The target was a PsbP-related protein from Psychroserpens algicola, possibly a single domain of it: MKKIITTFALLIGMTGFAQSDWNQITKNDFTINYPEDWVSSDQKQTPATQFLILADEKSQESDNFRENINLNLENLSGKNISLEAYVKLSLEQITGQIPSAKFLENKAVTINQQEAHSIIWTANFGTGINVKFKQVFLIHKEKAYILTFTSTASDFDDYSSVSDTIINSFKFTN

The starting design was a 68-residue minibinder: QDEYIERLRRKLRELIREALERARDSDDDEDVFRATFFINIYYSAFVDEFFEDFDEEEIEELFRELFR

Predicted complex (target, then binder):
Amino acid sequence: MKKIITTFALLIGMTGFAQSDWNQITKNDFTINYPEDWVSSDQKQTPATQFLILADEKSQESDNFRENINLNLENLSGKNISLEAYVKLSLEQITGQIPSAKFLENKAVTINQQEAHSIIWTANFGTGINVKFKQVFLIHKEKAYILTFTSTASDFDDYSSVSDTIINSFKFTN
Amino acid sequence: QDEYIERLRRKLRELIREALERARDSDDDEDVFRATFFINIYYSAFVDEFFEDFDEEEIEELFRELFR
């Protein structure tokens, strides 16, 4: 009995430390956390974009590219489409519209007890650099949520720990 | 390398305009939402160039037409 109390206190300390260093975006249906040295942009979002967060400006100094995470939302009311079918459609459209697309990973994952799907792929839009994307797809209450982490291919692994932590903090609140 | 950056800005503008025009020419509401899927990808790949190179009013007007 007494050892259990000690273990519980240690776990609380670890989670409290992580929470104290991060900001939270709260929307009607979800929350997501991001580090204090990332910034939330309030400019030029599409009507479907729920948020855009940008890595520290230091990321630009090395390659003139600013790593970022955004969330795109698509209303699926009346379509009765499964997560698997939605992802299949999205992959077909990427392949058809972005000729340089190369898929590196395609797997089911779980985000805070929600079924999700993760893809990793690269593209070159004629810019001379390869851009690498990690997209995580979720469907909840007839809406598709697409989290996209974007980096240069060369810097992707340097950011994967922090970007995965941000993505894994995503949580539906309704 | 200002000339290189200007080519990037033109390429990004072309990609976004093509996605919006495809959605505008379609009678399918699904194509409107799929345009935002691609624009979000392009936006994320050029985030600083997007803020500096776009005629915001033109893009906002196209979105207003599509989401009415």
């Amino acid at each position: 009995m007494k050892k259990i109390i000690t273990t519980f206190a240690l776990l609380i300390g670890m989670t409290g430390f992580a929470q104290s260093d991060w900001n939270q975006i709260t929307k009607n249906d979800f929350t997501i956390n991001y580090p204090e040295d990332w910034v939330s942009s309030d400019q030029k979002q599409t009507p479907a974009t729920q948020f855009l967060i940008l890595a520290d400006e230091k990321s630009q100094e090395s390659d003139n590219f600013r790593e970022n995470i955004n969330l795109n939302l698509e209303n699926l009311s009346g379509k009765n489409i499964s997560l698997e079918a939605y992802v299949k459609l999205s992959l077909e459209q990427i392949t058809g519209q972005i000729p340089s697309a190369k898929f590196l990973e395609n797997k089911a994952v779980t985000i805070n007890q929600q079924e999700a799907h993760s893809i990793i792929w690269t593209a070159n839009f004629g810019t001379g650099i390869n851009v690498k994307f990690k997209q995580v797809f979720l469907i909840h209450k007839e809406k598709a949520y697409i989290l996209t982490f974007t980096s240069t291919a060369s810097d992707f692994d340097d950011y994967s720990s922090v970007s995965d932590t941000i993505i894994n903090s995503f949580k539906f609140t309704n | 390398q200002d000339e290189y950056i200007e080519r990037l800005r033109r390429k990004l503008r072309e990609l976004i305009r093509e996605a919006l025009e495809r959605a505008r020419d379609s009678d399918d509401d699904e194509d409107v939402f799929r345009a935002t899927f691609f624009i979000n990808i392009y936006y994320s790949a050029f985030v600083d160039e997007f803020f500096e190179d776009f005629d915001e009013e033109e893009i906002e007007e196209l979105f207003r037409e599509l989401f009415r």

The site spanned the target's strands, a helix running past Y86 and Q97, and several loops. The binder's second helix lay across it, with F37 and I41 against a hydrophobic patch of target I94, W121, F133 and F137, and R34 in a salt bridge with target E74. The binder's first helix met the target loop carrying F125 and T127, and its third met target T46 and P47. All structures and binding effects here were computed, and none was measured.

Round 1 combined F38W, N40T, A45Q and D48Q, and predicted affinity fell sharply, leaving no reliable model of the complex. In the parent, the best design so far, F38 had rested on the target helix and N40 had hydrogen-bonded to target T49 and N70. Binder A45 had sat against target F125, V131 and F133, and D48 had bonded to target Q60. Extra bulk at 38 or a polar group at 45 may have fitted poorly, but no single mutation could be blamed.

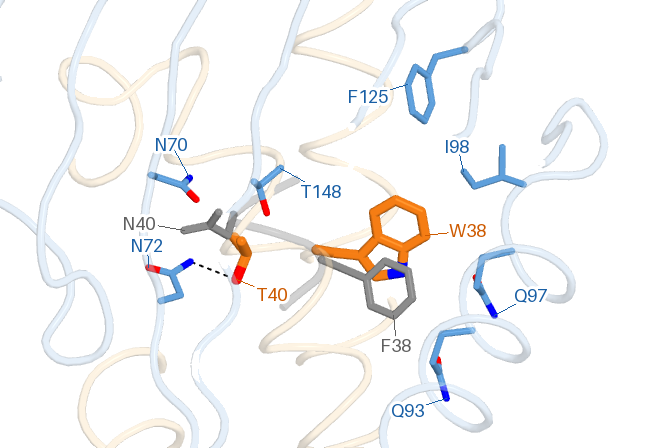
F38W and N40T near target N70, N72, Q93 and Q97, with old side chains gray, new ones orange and target residues blue. Throughout, dashed lines are the polar contacts of just the one model drawn; some don't hold up in repeat predictions, and the text doesn't count them.

Round 2 tried E49H in the loop after the binder's second helix, and predicted binding was essentially unchanged. The glutamate had only grazed target N64, while histidine hydrogen-bonded to it. A bond at the rim, competing with water, was probably worth little, and the parent stayed.

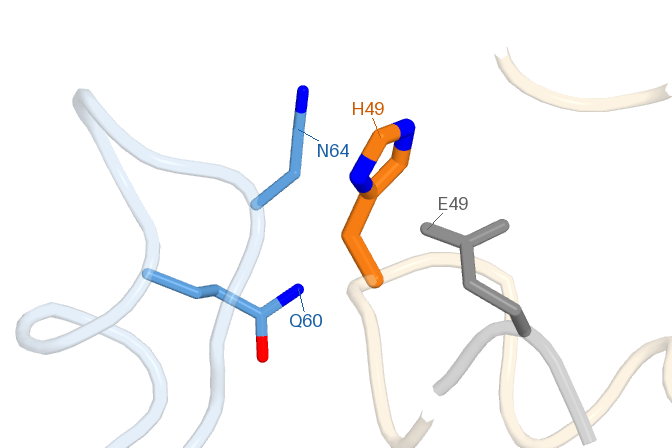
E49H beside target Q60 and N64, with the old binder laid onto the new pose.

In round 3, F33V, S44K, F50V and E56H together were computed to be strongly unfavorable, and no dependable pose emerged. Binder F33 had lain against target E74 and N75, and S44 had hydrogen-bonded to target N68 and T150, while F50 and E56 had no lasting contact. A long, charged lysine in serine's small space was a plausible cause, though it was not tested alone.

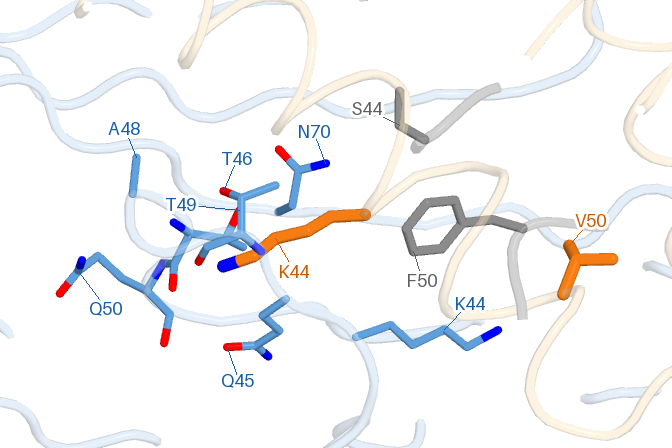
S44K and F50V near target K44, Q45, T46 and N70, with the variant laid onto the earlier design's pose.

With F37W in round 4, computed binding went down. Tryptophan kept the phenylalanine's contacts with target I94 and F137 and also reached target S90 and Q135. However, the binder shifted, and its R34 lost the salt bridge to target E74 and the hydrogen bond to target Y86. The larger ring seemed to fit only by displacing its neighbors.

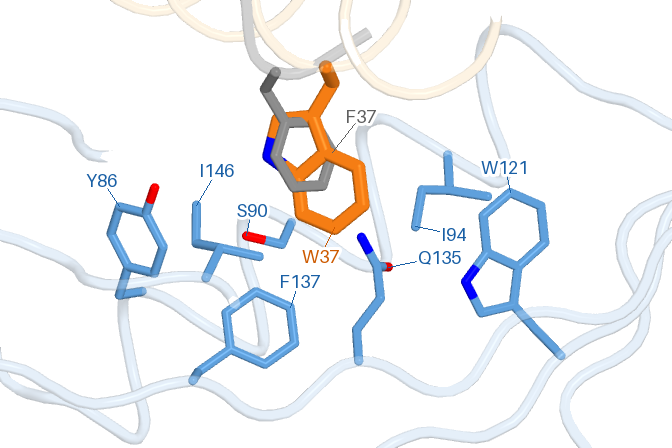
F37W among target Y86, S90, I94, Q135 and F137.

Round 5 made E49S, which left predicted affinity about level. Serine merely brushed target Q60 and N64, and binder D48 lost its hydrogen bond to that Q60. Neither this bond nor the charge at 49 appeared to matter much, and the mutation was not kept.

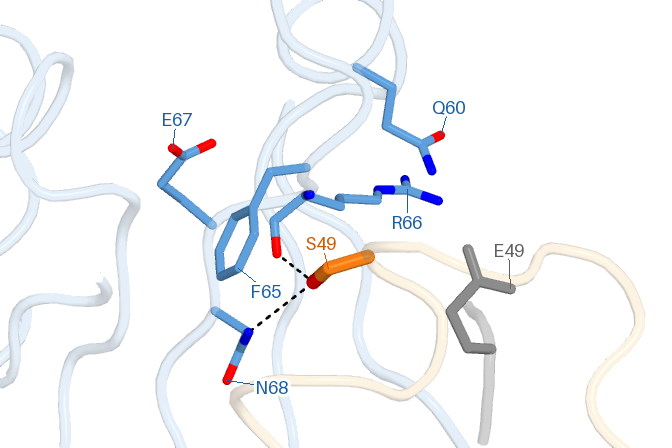
E49S near target Q60, F65 and R66, with the old binder laid onto the new pose.

D48E, in round 6, was computed to be neutral. The longer acid traded the hydrogen bond with target Q60 for a salt bridge with target R66, while binder F46 lost contact with target F125. Gains and losses may have cancelled, and the parent stood.

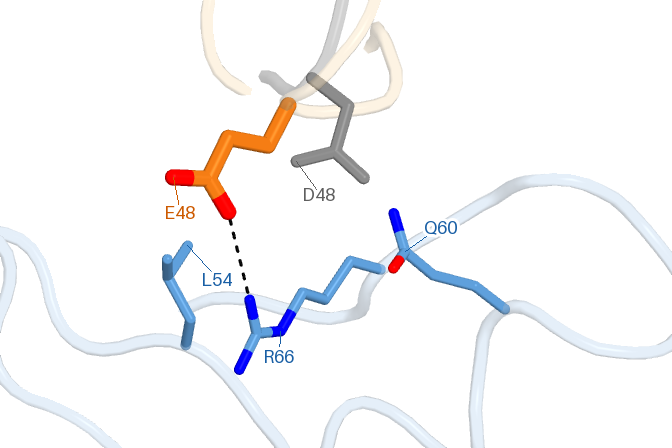
D48E with target L54, Q60 and R66.

Round 7 tested I39V on the binder's second helix, with no real change in predicted binding. Valine touched target T46 as isoleucine had, suggesting that the extra carbon was dispensable. It was not carried forward.

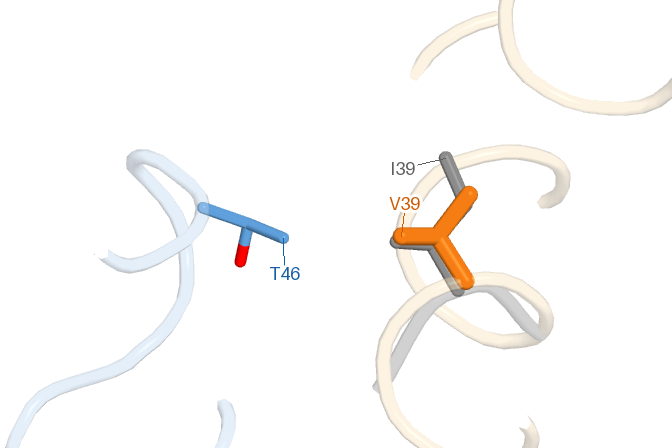
I39V beside target T46.

Round 8 placed L15D in the binder's first helix, and predicted binding was weaker. Leucine had covered target F125, whereas aspartate found no stable partner, as expected of a small charged group offered an aromatic face. Binder L8 also left target T127, and binder R34 again lost its bonds to target E74 and Y86.

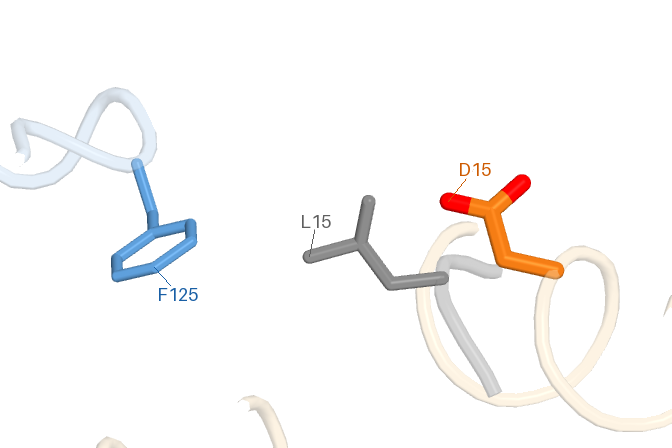
L15D beside target F125.

Round 9 introduced F38I, and predicted affinity rose. Phenylalanine had touched target Q93, I94, Q97 and I98, and isoleucine kept only the glutamines. Meanwhile binder I41 reached target I94, and the backbone of binder R34 hydrogen-bonded to target Q93. The smaller side chain may have let the helices settle together, outweighing losses such as the bond from binder N40 to target T49. This design became the parent.

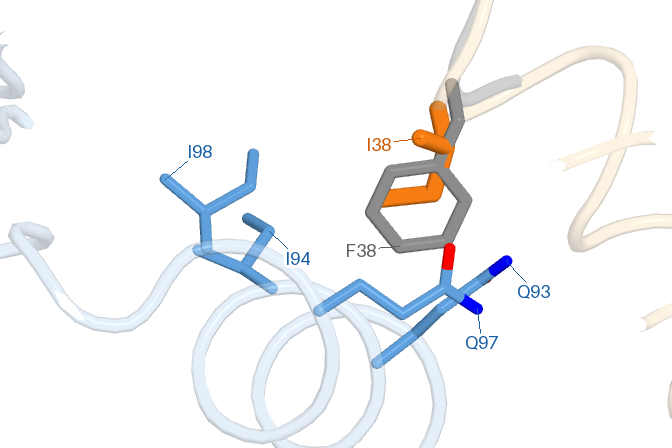
F38I against target Q93, I94, Q97 and I98.

Round 10 brought together R22Q, Y42L, A45W and F63M, and the set was computed to be unfavorable. Binder residue 22 lost target Q97, residue 42 kept target F125 but lost I98, and residue 63 moved from target P47 to T46. Tryptophan at 45 gave up target F125 and spread toward target F65 and T150 through T152. The pose shifted, and binder N40 lost its bond to target N70. Crowding at 45 could explain this, but the mutations were not separated.

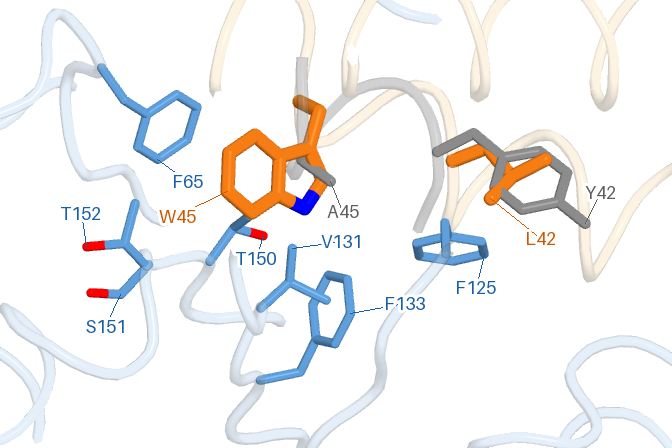
A45W and Y42L among target F65, F125, V131, F133 and T150.

After I39E, N40V, Y43H and F51A in round 11, computed binding dropped steeply and the binder could not be placed with confidence. In the parent, I39 and Y43 had leaned on target T46, with Y43 also on target Q45, and F51 had made only glancing contact. Valine could not reproduce the side-chain hydrogen bond from binder N40 to target N70, one possible cause among several.

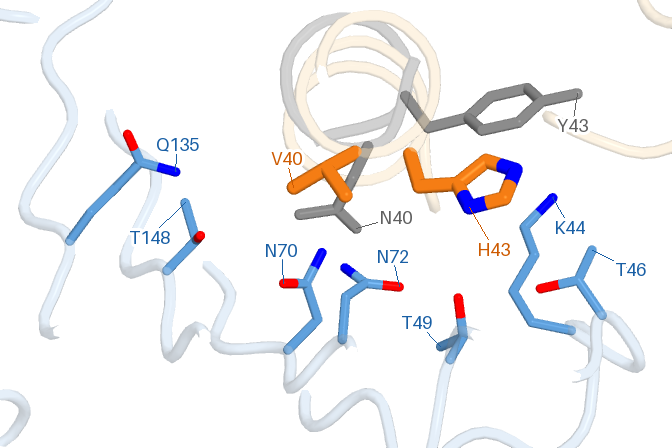
N40V and Y43H near target K44, T46, N70 and N72.

Round 12 tried Y43V, and predicted binding was stronger. Valine kept the tyrosine's contact with target Q45 and released target T46. Binder N40 gained a hydrogen bond to target N72 and binder Y4 regained one to the backbone of target T127, although binder S44 lost its bond to target T150. A compact side chain seemed to seat more easily against this loop, and the variant took over as parent.

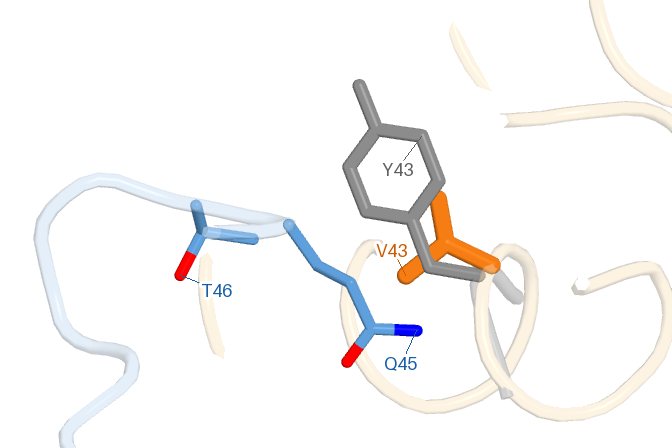
Y43V beside target Q45 and T46.

In round 13, D48A lowered predicted affinity. Alanine gave up the hydrogen bond to target Q60, lay against target F65 and R66, and made a backbone-to-backbone bond with the latter. Binder V47, F50 and Y4 lost their holds on target L54, Q45 and T127, respectively. Since the Q60 bond had been lost harmlessly before, the wider rearrangement was the likelier cost.

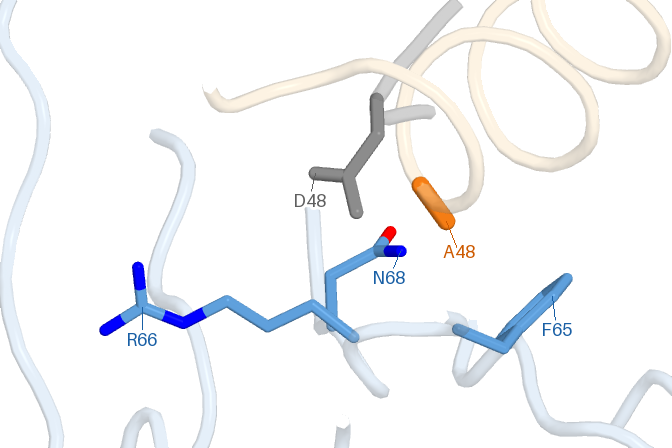
D48A near target F65, R66 and N68, with the old binder laid onto the new pose.

Round 14 tested V43N, and computed binding went down. Where valine had packed against target Q45, asparagine only skimmed target K44 and Q45. The binder shifted, taking its R22 off target Q97 and its E30 off target K79. Small size alone was apparently not enough at 43, where nonpolar packing also seemed to count.

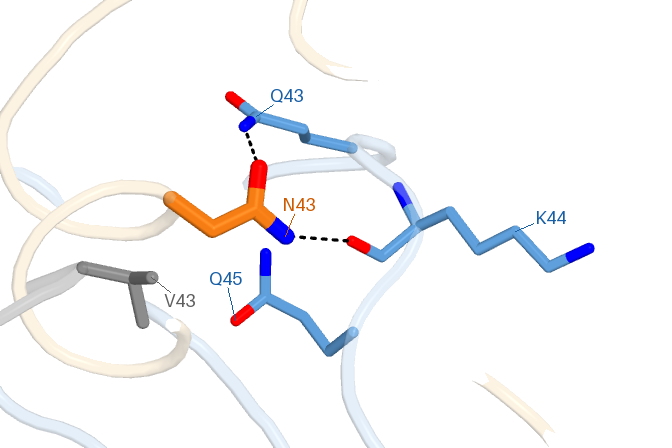
V43N near target Q43, K44 and Q45, with the old binder laid onto the new pose.

Round 15 combined F33E, V47N, D48A and L66V, and predicted affinity rose. Binder residue 33 had lain against target E74, and as glutamate it formed a salt bridge with target K79, despite the like charge of E74 nearby. Asparagine at 47 left target L54 for F65 and R66, hydrogen-bonding to the backbone of that arginine. Alanine at 48 lost target Q60 and scarcely reached target Q45, and residue 66 had no steady contact before or after. Because D48A alone had been computed to be unfavorable, the gain presumably came from its companions or from the combination. All four were carried into the new parent.

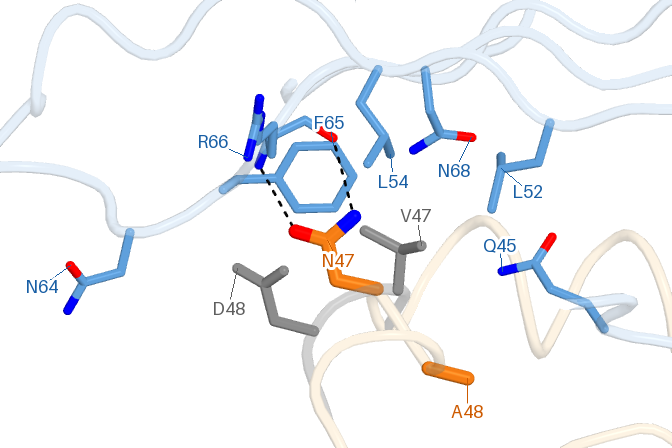
V47N and D48A near target Q45, L54, F65 and R66.

Round 16 made E49M, and computed binding held about steady. The glutamate had by then come to rest on target Q43 and L52, whereas methionine reached target F65, T127 and I129. Binder N47 lost its bond to the backbone of target R66, and binder A48 made one instead. The new packing brought no clear advantage, so the parent remained.

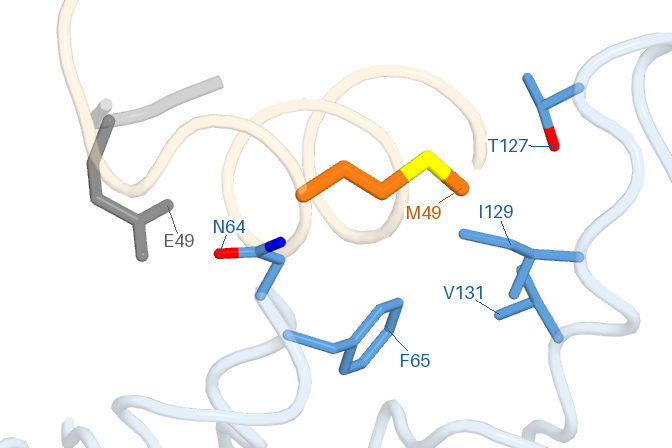
E49M near target F65, T127 and I129, with the old binder laid onto the new pose.

The best design came from round 15 and carried F33E, F38I, Y43V, V47N, D48A and L66V. Its interface was modelled with confidence, and its predicted binding was far stronger than that of the start: QDEYIERLRRKLRELIREALERARDSDDDEDVERATFIINIYVSAFNAEFFEDFDEEEIEELFREVFR

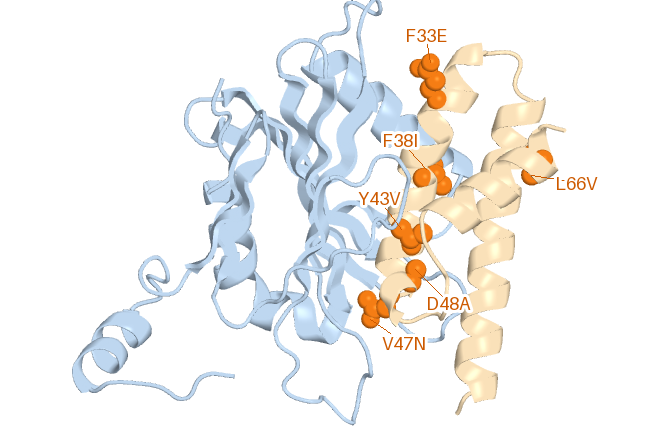
The whole final complex, with the target pale blue, the binder pale orange and side chains that differ from the start as orange spheres.

Overall, the predictions favored a binder helix with closely fitting nonpolar side chains. Phenylalanine at 37 and isoleucine at 41 covered the patch around target I94, while L15, Y42, A45 and F46 surrounded target F125. Compact, branched residues were preferred at 38, against target Q93 and Q97, and at 43, against target Q45. Among the polar contacts, binder R34 engaged target E74, Y86, S90 and Q93, and binder N40 and S44 bonded to target N70, though none of these binder residues was varied alone. An acid at 33 facing target K79 and an asparagine at 47 facing the R66 backbone were supported only as part of a set, and position 49 tolerated every residue tried.

The predictions argued against tryptophan at 37, aspartate at 15, asparagine at 43 and alanine at 48 on its own. More tentatively, they discouraged replacing N40 or enlarging S44 or A45, changes seen only in combinations with weaker predicted binding.